Designing a minibinder against a BrnT family toxin

The target is a bacterial BrnT family toxin.

Target sequence: MEFEWDEKKAVLNYRKHKIKFEDAIHIFLRFTLEWEDNRHDYGESRFIALGTFDGRVVCCVYTDRGDVRRIISAWKADSHEQRTYYTALSRYAAQGEDGLDGV

Starting binder sequence: NKYEEEKFKDAKESLSDLKEVYLSGILDLEEFKQHAKNIAEMPDEKENKEIIYSMIEEFLEEISQ

The two are predicted to dock like this:
Amino acid sequence: MEFEWDEKKAVLNYRKHKIKFEDAIHIFLRFTLEWEDNRHDYGESRFIALGTFDGRVVCCVYTDRGDVRRIISAWKADSHEQRTYYTALSRYAAQGEDGLDGV
Amino acid sequence: NKYEEEKFKDAKESLSDLKEVYLSGILDLEEFKQHAKNIAEMPDEKENKEIIYSMIEEFLEEISQ
Repeated sequence: MEFEWDEKKAVLNYRKHKIKFEDAIHIFLRFTLEWEDNRHDYGESRFIALGTFDGRVVCCVYTDRGDVRRIISAWKADSHEQRTYYTALSRYAAQGEDGLDGV
Repeated sequence: NKYEEEKFKDAKESLSDLKEVYLSGILDLEEFKQHAKNIAEMPDEKENKEIIYSMIEEFLEEISQ
């Protein structure tokens, strides 16, 4: 998986949200909770991911174009989004205990 | 206020789930502590943060047995 973004958008995102896209992409190395972003007709499929890096829960909006993931925005999850993430993570962990033996 | 009560509830429920994740073995202790600190900071009021930190310390003591 390769990542890309518009550098001007990345600068604006950092000024507003204090999240660097270079850091945000690390959420995809671990468990993510994801769904399709249907808030608008964007002319492309967009997705929202909840994931973590360094213990921080981050929301990230992206679209995929082949093997390249384009990062559109990223921000710190609010308390409701964080709770949703941890609930999903605990459900994943309950299933993943079997997988730990396999690796 | 209403938002504060919701944040405090979210923190308690998140911590409960994080404990289960830790006990499942997919997180090491350092990762657990990073998440736990983040969860303790969900409420805005100092008193509520201190309650969550106390719950974390109690759990850490329990698992050190």

All structures here are computed models, and the outcomes drawn from them are predictions, not measurements.

Round 1. The starting binder is the first working design. Its Glu6, in helix 1, has no steady contact with the target. What does Glu6→Lys do?

Prediction: Binding is expected to stay about the same, and the substitution is not kept. Lys6 only grazes the target's His80, so the position probably lies too far out for its charge to matter.

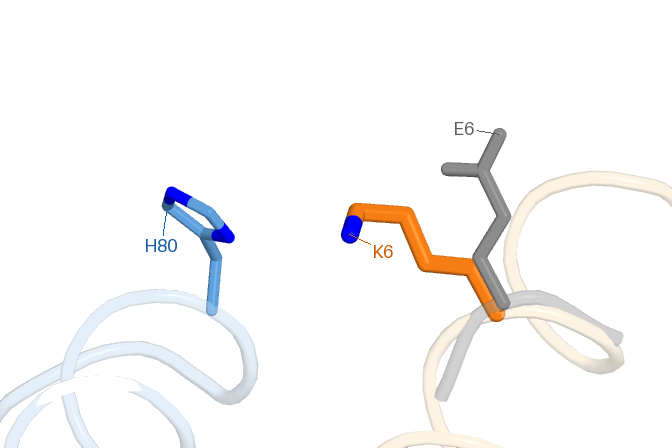
Glu6→Lys beside target His80, with the old side chain in gray, the new one in orange and the target residue in blue. The close-ups each come from a single predicted structure, whose polar contacts are dashed; a bond that most other predictions lack is treated as absent in the text.

Round 2. Binder Asn38, in helix 2, lightly touches target Gly55 and Gln82. How does Asn38→Ser fare?

Prediction: Modelled binding is essentially unchanged, and Asn38 stays. Serine brushes the same residues and target Arg56, suggesting that another small polar side chain fits here equally well.

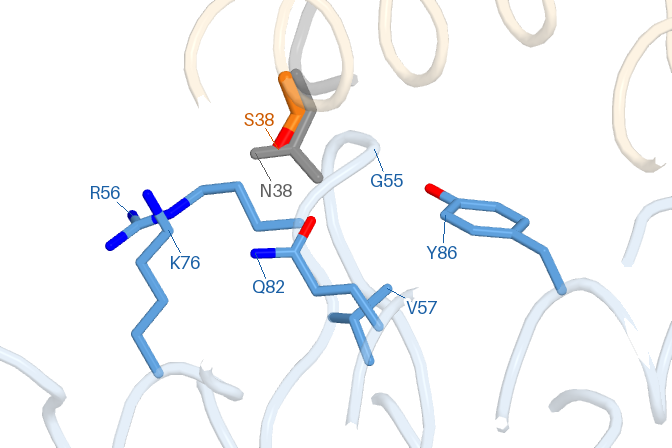
Asn38→Ser with target Gly55, Arg56, Gln82 and nearby residues.

Round 3. Val21, in the binder's helix 1, rests against target Leu89 and Ser90. What follows from Val21→Leu?

Prediction: The substitution is predicted to impair binding severely and is dropped. Leu21 still meets Leu89 but loses Ser90. Both side chains are hydrophobic, so shape is the likely cause: leucine branches farther from the backbone than valine and may sit poorly against the target helix.

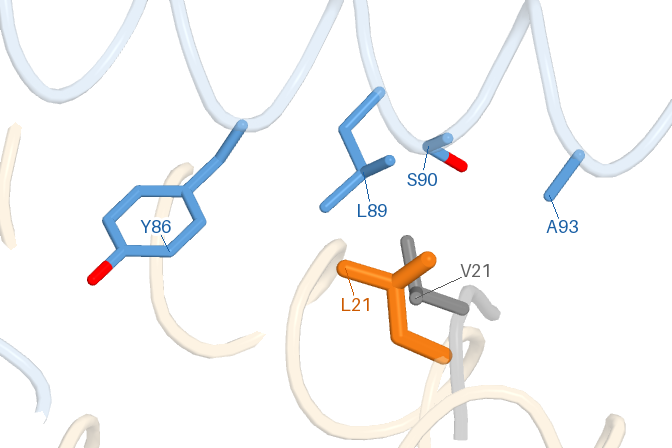
Val21→Leu with target Tyr86, Leu89, Ser90 and Ala93.

Round 4. Binder Asp10, in helix 1, lies against target Ser79 and Arg83. It hydrogen-bonds to Ser79 and the backbone of target His80, and forms a salt bridge with Arg83. What is the effect of Asp10→Pro?

Prediction: This is expected to hurt binding badly, so Asp10 remains. Proline keeps only a faint contact with Arg83, although binder Gln34 now meets target Gly55. The loss of the polar network probably explains the result, and proline may also distort the helix.

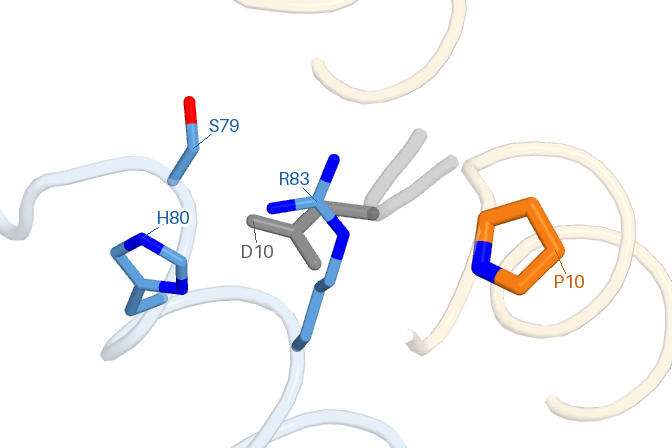
Asp10→Pro with target Ser79, His80 and Arg83.

Round 5. Binder Val21 still sits against target Leu89 and Ser90. What follows from Val21→Ile?

Prediction: The substitution is predicted to improve binding, and Ile21 enters the working design. It keeps both contacts, and binder Ile26 now reaches Leu89 too. Isoleucine branches next to the backbone, as valine does and leucine does not, so it plausibly adds hydrophobic surface while preserving the fit.

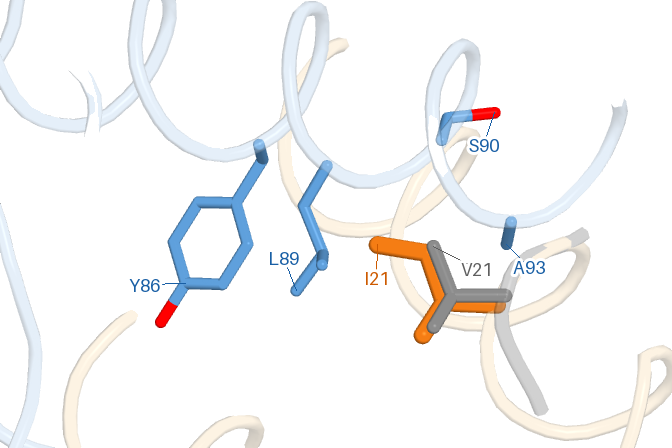
Val21→Ile with target Tyr86, Leu89, Ser90 and Ala93.

Round 6. Ile26, in the loop after the binder's helix 1, contacts target Leu89 and Ala93. What happens with Ile26→Lys?

Prediction: Lysine is expected to hurt binding greatly and is set aside. It lies against target Ala93 and Leu100 and hydrogen-bonds to the backbone of Glu97, but leaves Leu89. Elsewhere, binder His35 gains a hydrogen bond to the backbone of target Gly55, and binder Lys9 is no longer near the like charge of target Arg83. These apparent gains seem not to repay the loss of a hydrophobic side chain beside Leu89.

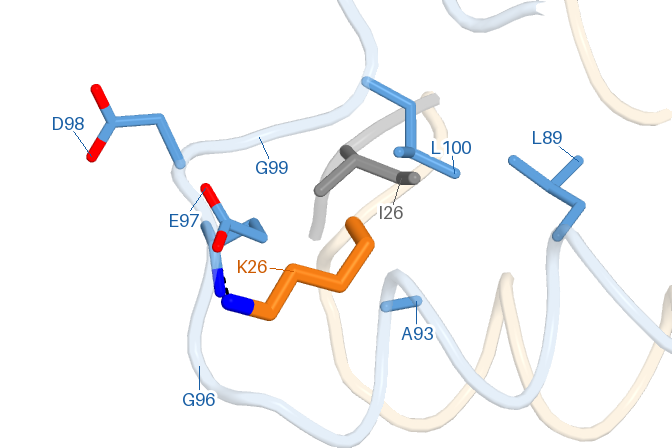
Ile26→Lys with target Leu89, Ala93 and the stretch from Gly96 to Leu100.

Round 7. Binder Asp17, in helix 1, leans on target Tyr86 and Ser90 and hydrogen-bonds to Thr87. What does Asp17→Asn do?

Prediction: No real change in binding is predicted, and Asp17 is retained. Asparagine makes the same contacts, while binder Lys9 again ends up away from target Arg83. Shape and hydrogen bonding appear to matter more than charge at position 17.

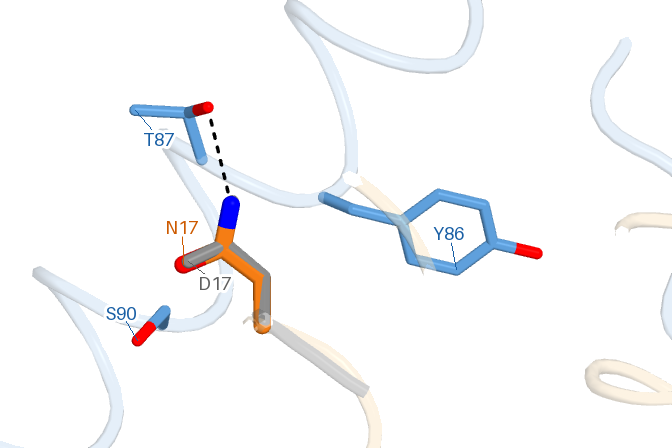
Asp17→Asn with target Tyr86, Thr87 and Ser90.

Round 8. Glu31, in the binder's helix 2, forms a salt bridge with Arg30 in a target loop. How does Glu31→Leu fare?

Prediction: It is predicted to impair binding sharply, so Glu31 stays. Leu31 finds no lasting partner, and binder Ile26 comes off target Leu89. Leucine cannot pair with arginine's charge, and that pairing may help hold the binder in position.

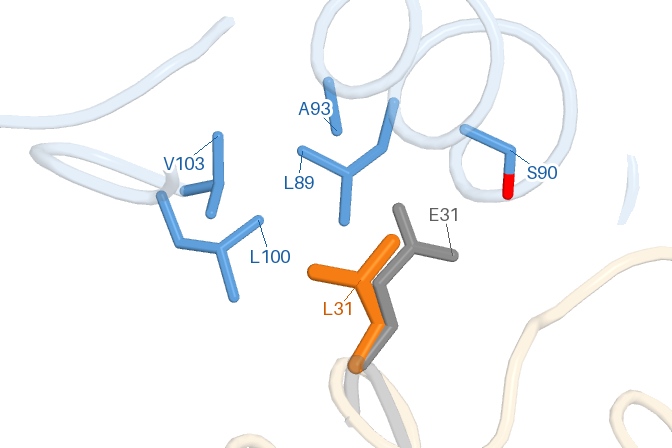
Glu31→Leu, with the old binder laid onto the new pose, and target Leu89, Ser90, Ala93, Leu100 and Val103.

Round 9. Binder Gln34, in helix 2, rests on Asp54 in a target loop. What comes of Gln34→Asn?

Prediction: Computed binding holds about level, and the substitution is not adopted. The shorter asparagine only skims target Asp54 and Gly55, and a hydrogen bond from binder Glu20 to target Ser90 disappears. Neither that bond nor close contact with Asp54 seems essential.

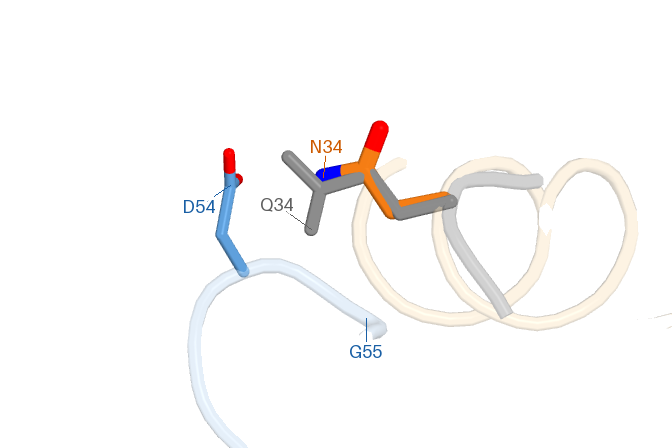
Gln34→Asn with target Asp54 and Gly55.

Round 10. Binder Leu18, in helix 1, sits against target Tyr86. What is the effect of Leu18→Arg?

Prediction: Arginine is expected to hurt binding severely and is discarded. The complex has no reliable modelled arrangement, so new contacts cannot be assigned. A reasonable inference is that a long, charged side chain disrupts the hydrophobic packing around the tyrosine ring.

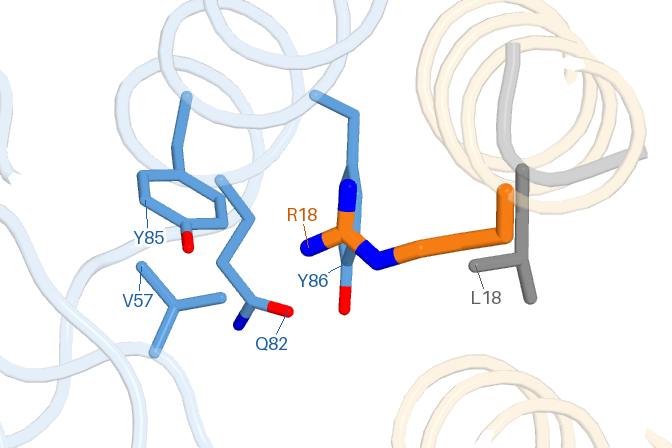
Leu18→Arg, with the variant laid onto the earlier design's pose, and target Val57, Gln82, Tyr85 and Tyr86.

Round 11. Ser24, in the binder's helix 1, makes glancing contact with target Ala93. What happens with Ser24→Lys?

Prediction: The substitution is predicted to impair binding, and Ser24 remains. Lys24 stretches along target Ala93, Ala94 and Glu97 and forms a salt bridge with Glu97, but binder Ile26 loses target Leu89. An exposed salt bridge may be worth less than the hydrophobic contact that is given up.

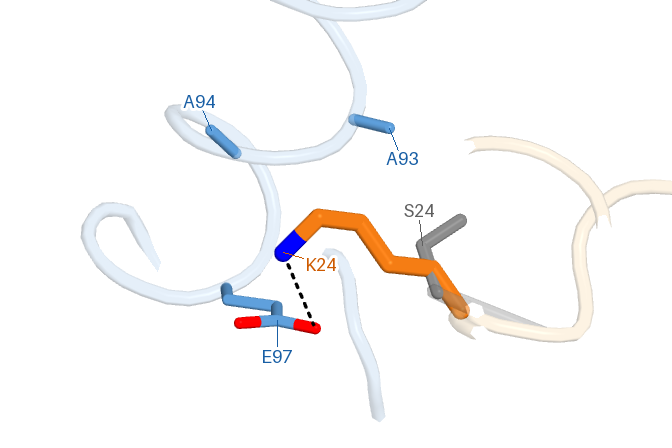
Ser24→Lys with target Ala93, Ala94 and Glu97.

Round 12. Binder Asp17 touches target Tyr86 and Ser90 and hydrogen-bonds to Thr87. What does Asp17→Val do?

Prediction: This is expected to hurt binding a great deal and is not kept. Valine retains only Tyr86. Binder Glu20 also loses its hydrogen bond to Ser90, while binder His35 gains one to the backbone of target Gly55. Since asparagine is tolerated, position 17 probably needs a polar group facing the hydroxyls of Thr87 and Ser90.

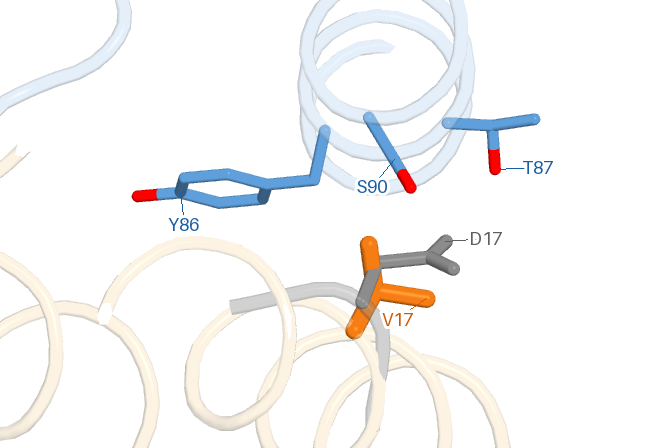
Asp17→Val with target Tyr86, Thr87 and Ser90.

Round 13. In the working design, Asn38 lies against target Gly55 and hydrogen-bonds to its backbone. How does Asn38→Lys fare?

Prediction: Lysine is predicted to impair binding heavily, so Asn38 stays. The binder's placement becomes too uncertain to read contacts from. Given that serine is tolerated, lysine's length or its positive charge near target Arg56 and Lys76 may be the difficulty.

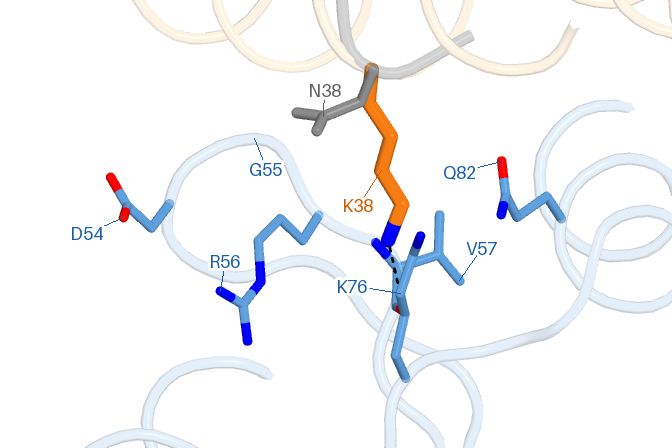
Asn38→Lys with target residues including Asp54, Gly55, Arg56 and Lys76.

Round 14. Glu57, in the binder's helix 3, has no stable contact with the target. What comes of Glu57→Asp?

Prediction: Binding is expected to be much as before, and the working design is unchanged. Aspartate makes no stable contact either, and shortening an acidic side chain away from the interface presumably alters little.

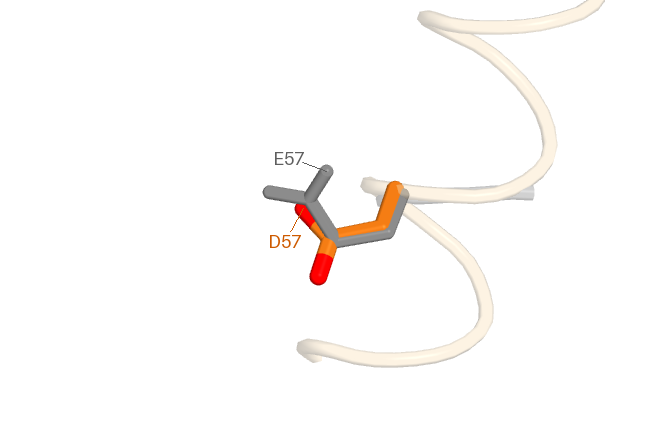
Glu57→Asp, with no target residue close enough to be drawn.

Round 15. Binder Met42, in helix 2, lies against target Ser79 and Gln82. What is the effect of Met42→Gln?

Prediction: The substitution is predicted to be roughly neutral, and Met42 is retained. Glutamine keeps both contacts and adds a hydrogen bond to Gln82. That bond may merely replace bonds to water, leaving little net gain.

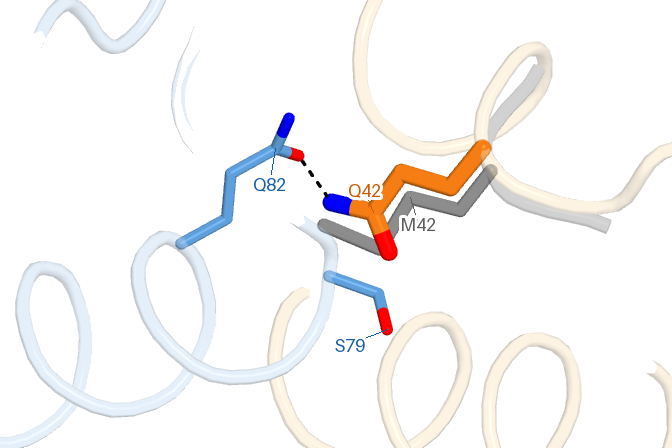
Met42→Gln with target Ser79 and Gln82.

Round 16. Leu27, next to Ile26 in the binder's loop, has no steady contact with the target. What happens with Leu27→Tyr?

Prediction: Tyrosine is expected to help binding and joins the working design. It settles against target Leu89, while binder Asp17 fits more closely against target Thr87 and binder Ile21 reaches target Tyr86. Binder Ile26 gives up Leu89, and binder Glu20 loses its hydrogen bond to target Ser90. The aromatic ring probably takes over the covering of Leu89, which would explain why losing the Ile26 contact is tolerated here.

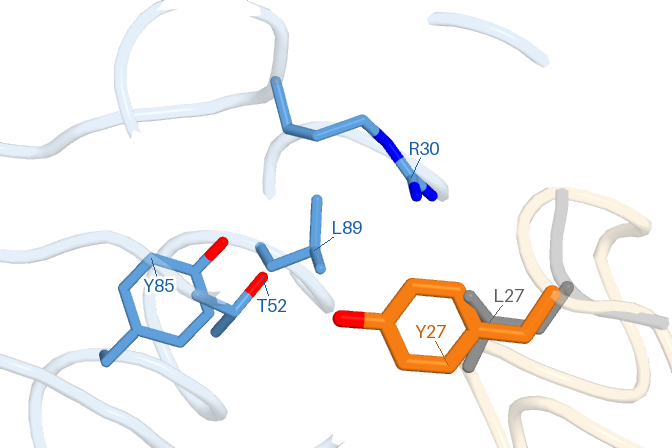
Leu27→Tyr with target Arg30, Thr52, Tyr85 and Leu89.

Round 17. Binder Gln34 still rests on target Asp54. What does Gln34→Asn do with Tyr27 in place?

Prediction: Modelled binding is again about the same, and Gln34 stays. Asparagine makes only light contact with target Asp54 and Gly55, as in round 9, suggesting that the length of this amide matters little in either setting.

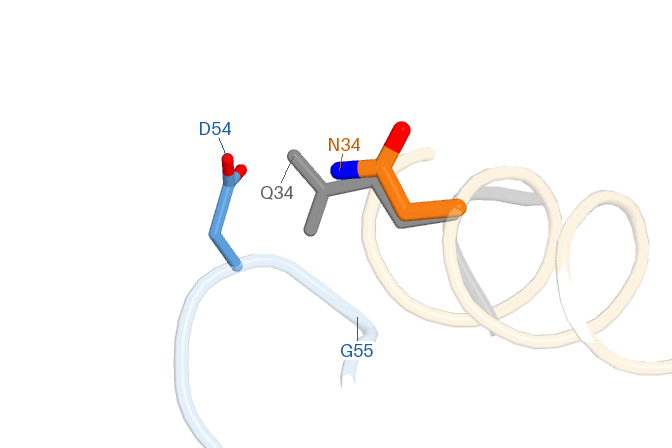
Gln34→Asn beside target Asp54 and Gly55.

The best design overall carries Val21→Ile + Leu27→Tyr. It is predicted to bind better than the starting design, and its interface is modelled with confidence.

Final binder sequence: NKYEEEKFKDAKESLSDLKEIYLSGIYDLEEFKQHAKNIAEMPDEKENKEIIYSMIEEFLEEISQ

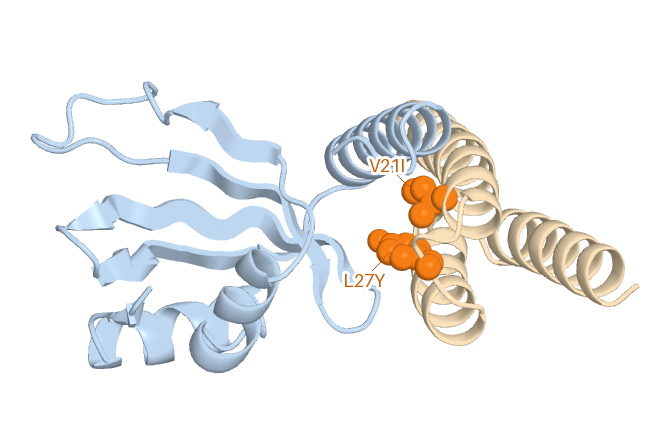
The whole final complex, with the target in pale blue, the binder in pale orange and the substituted side chains Ile21 and Tyr27 as orange spheres.

The predictions favor a binder that covers the target's Tyr86 and Leu89 with well-fitted, largely hydrophobic side chains. Binder Ser14, Asp17, Leu18, Ile21, His35 and Ile39 surround Tyr86, with His35 hydrogen-bonding to it, although positions 14, 35 and 39 are untested. Among the side chains tried, the models prefer leucine at binder position 18, a β-branched residue at 21 (isoleucine over valine), isoleucine at 26 beside target Ala93, and tyrosine at 27 against Leu89.

Around that patch, they favor matched polar partners on the binder: Asp10 for target Ser79, His80 and Arg83, aspartate or asparagine at 17 for target Thr87, Glu31 for target Arg30, and a small polar residue at 38 beside target Gly55. Binder positions 6, 34, 42 and 57 accept the substitutions tried without predicted gain.

The predictions argue against proline at binder position 10, leucine at 21, nonpolar replacements at 17 or 31, and long, positively charged side chains at 18, 24, 26 or 38. In these models, an added hydrogen bond or salt bridge at the edge appears to count for less than keeping the hydrophobic patch covered and the key polar pairs intact.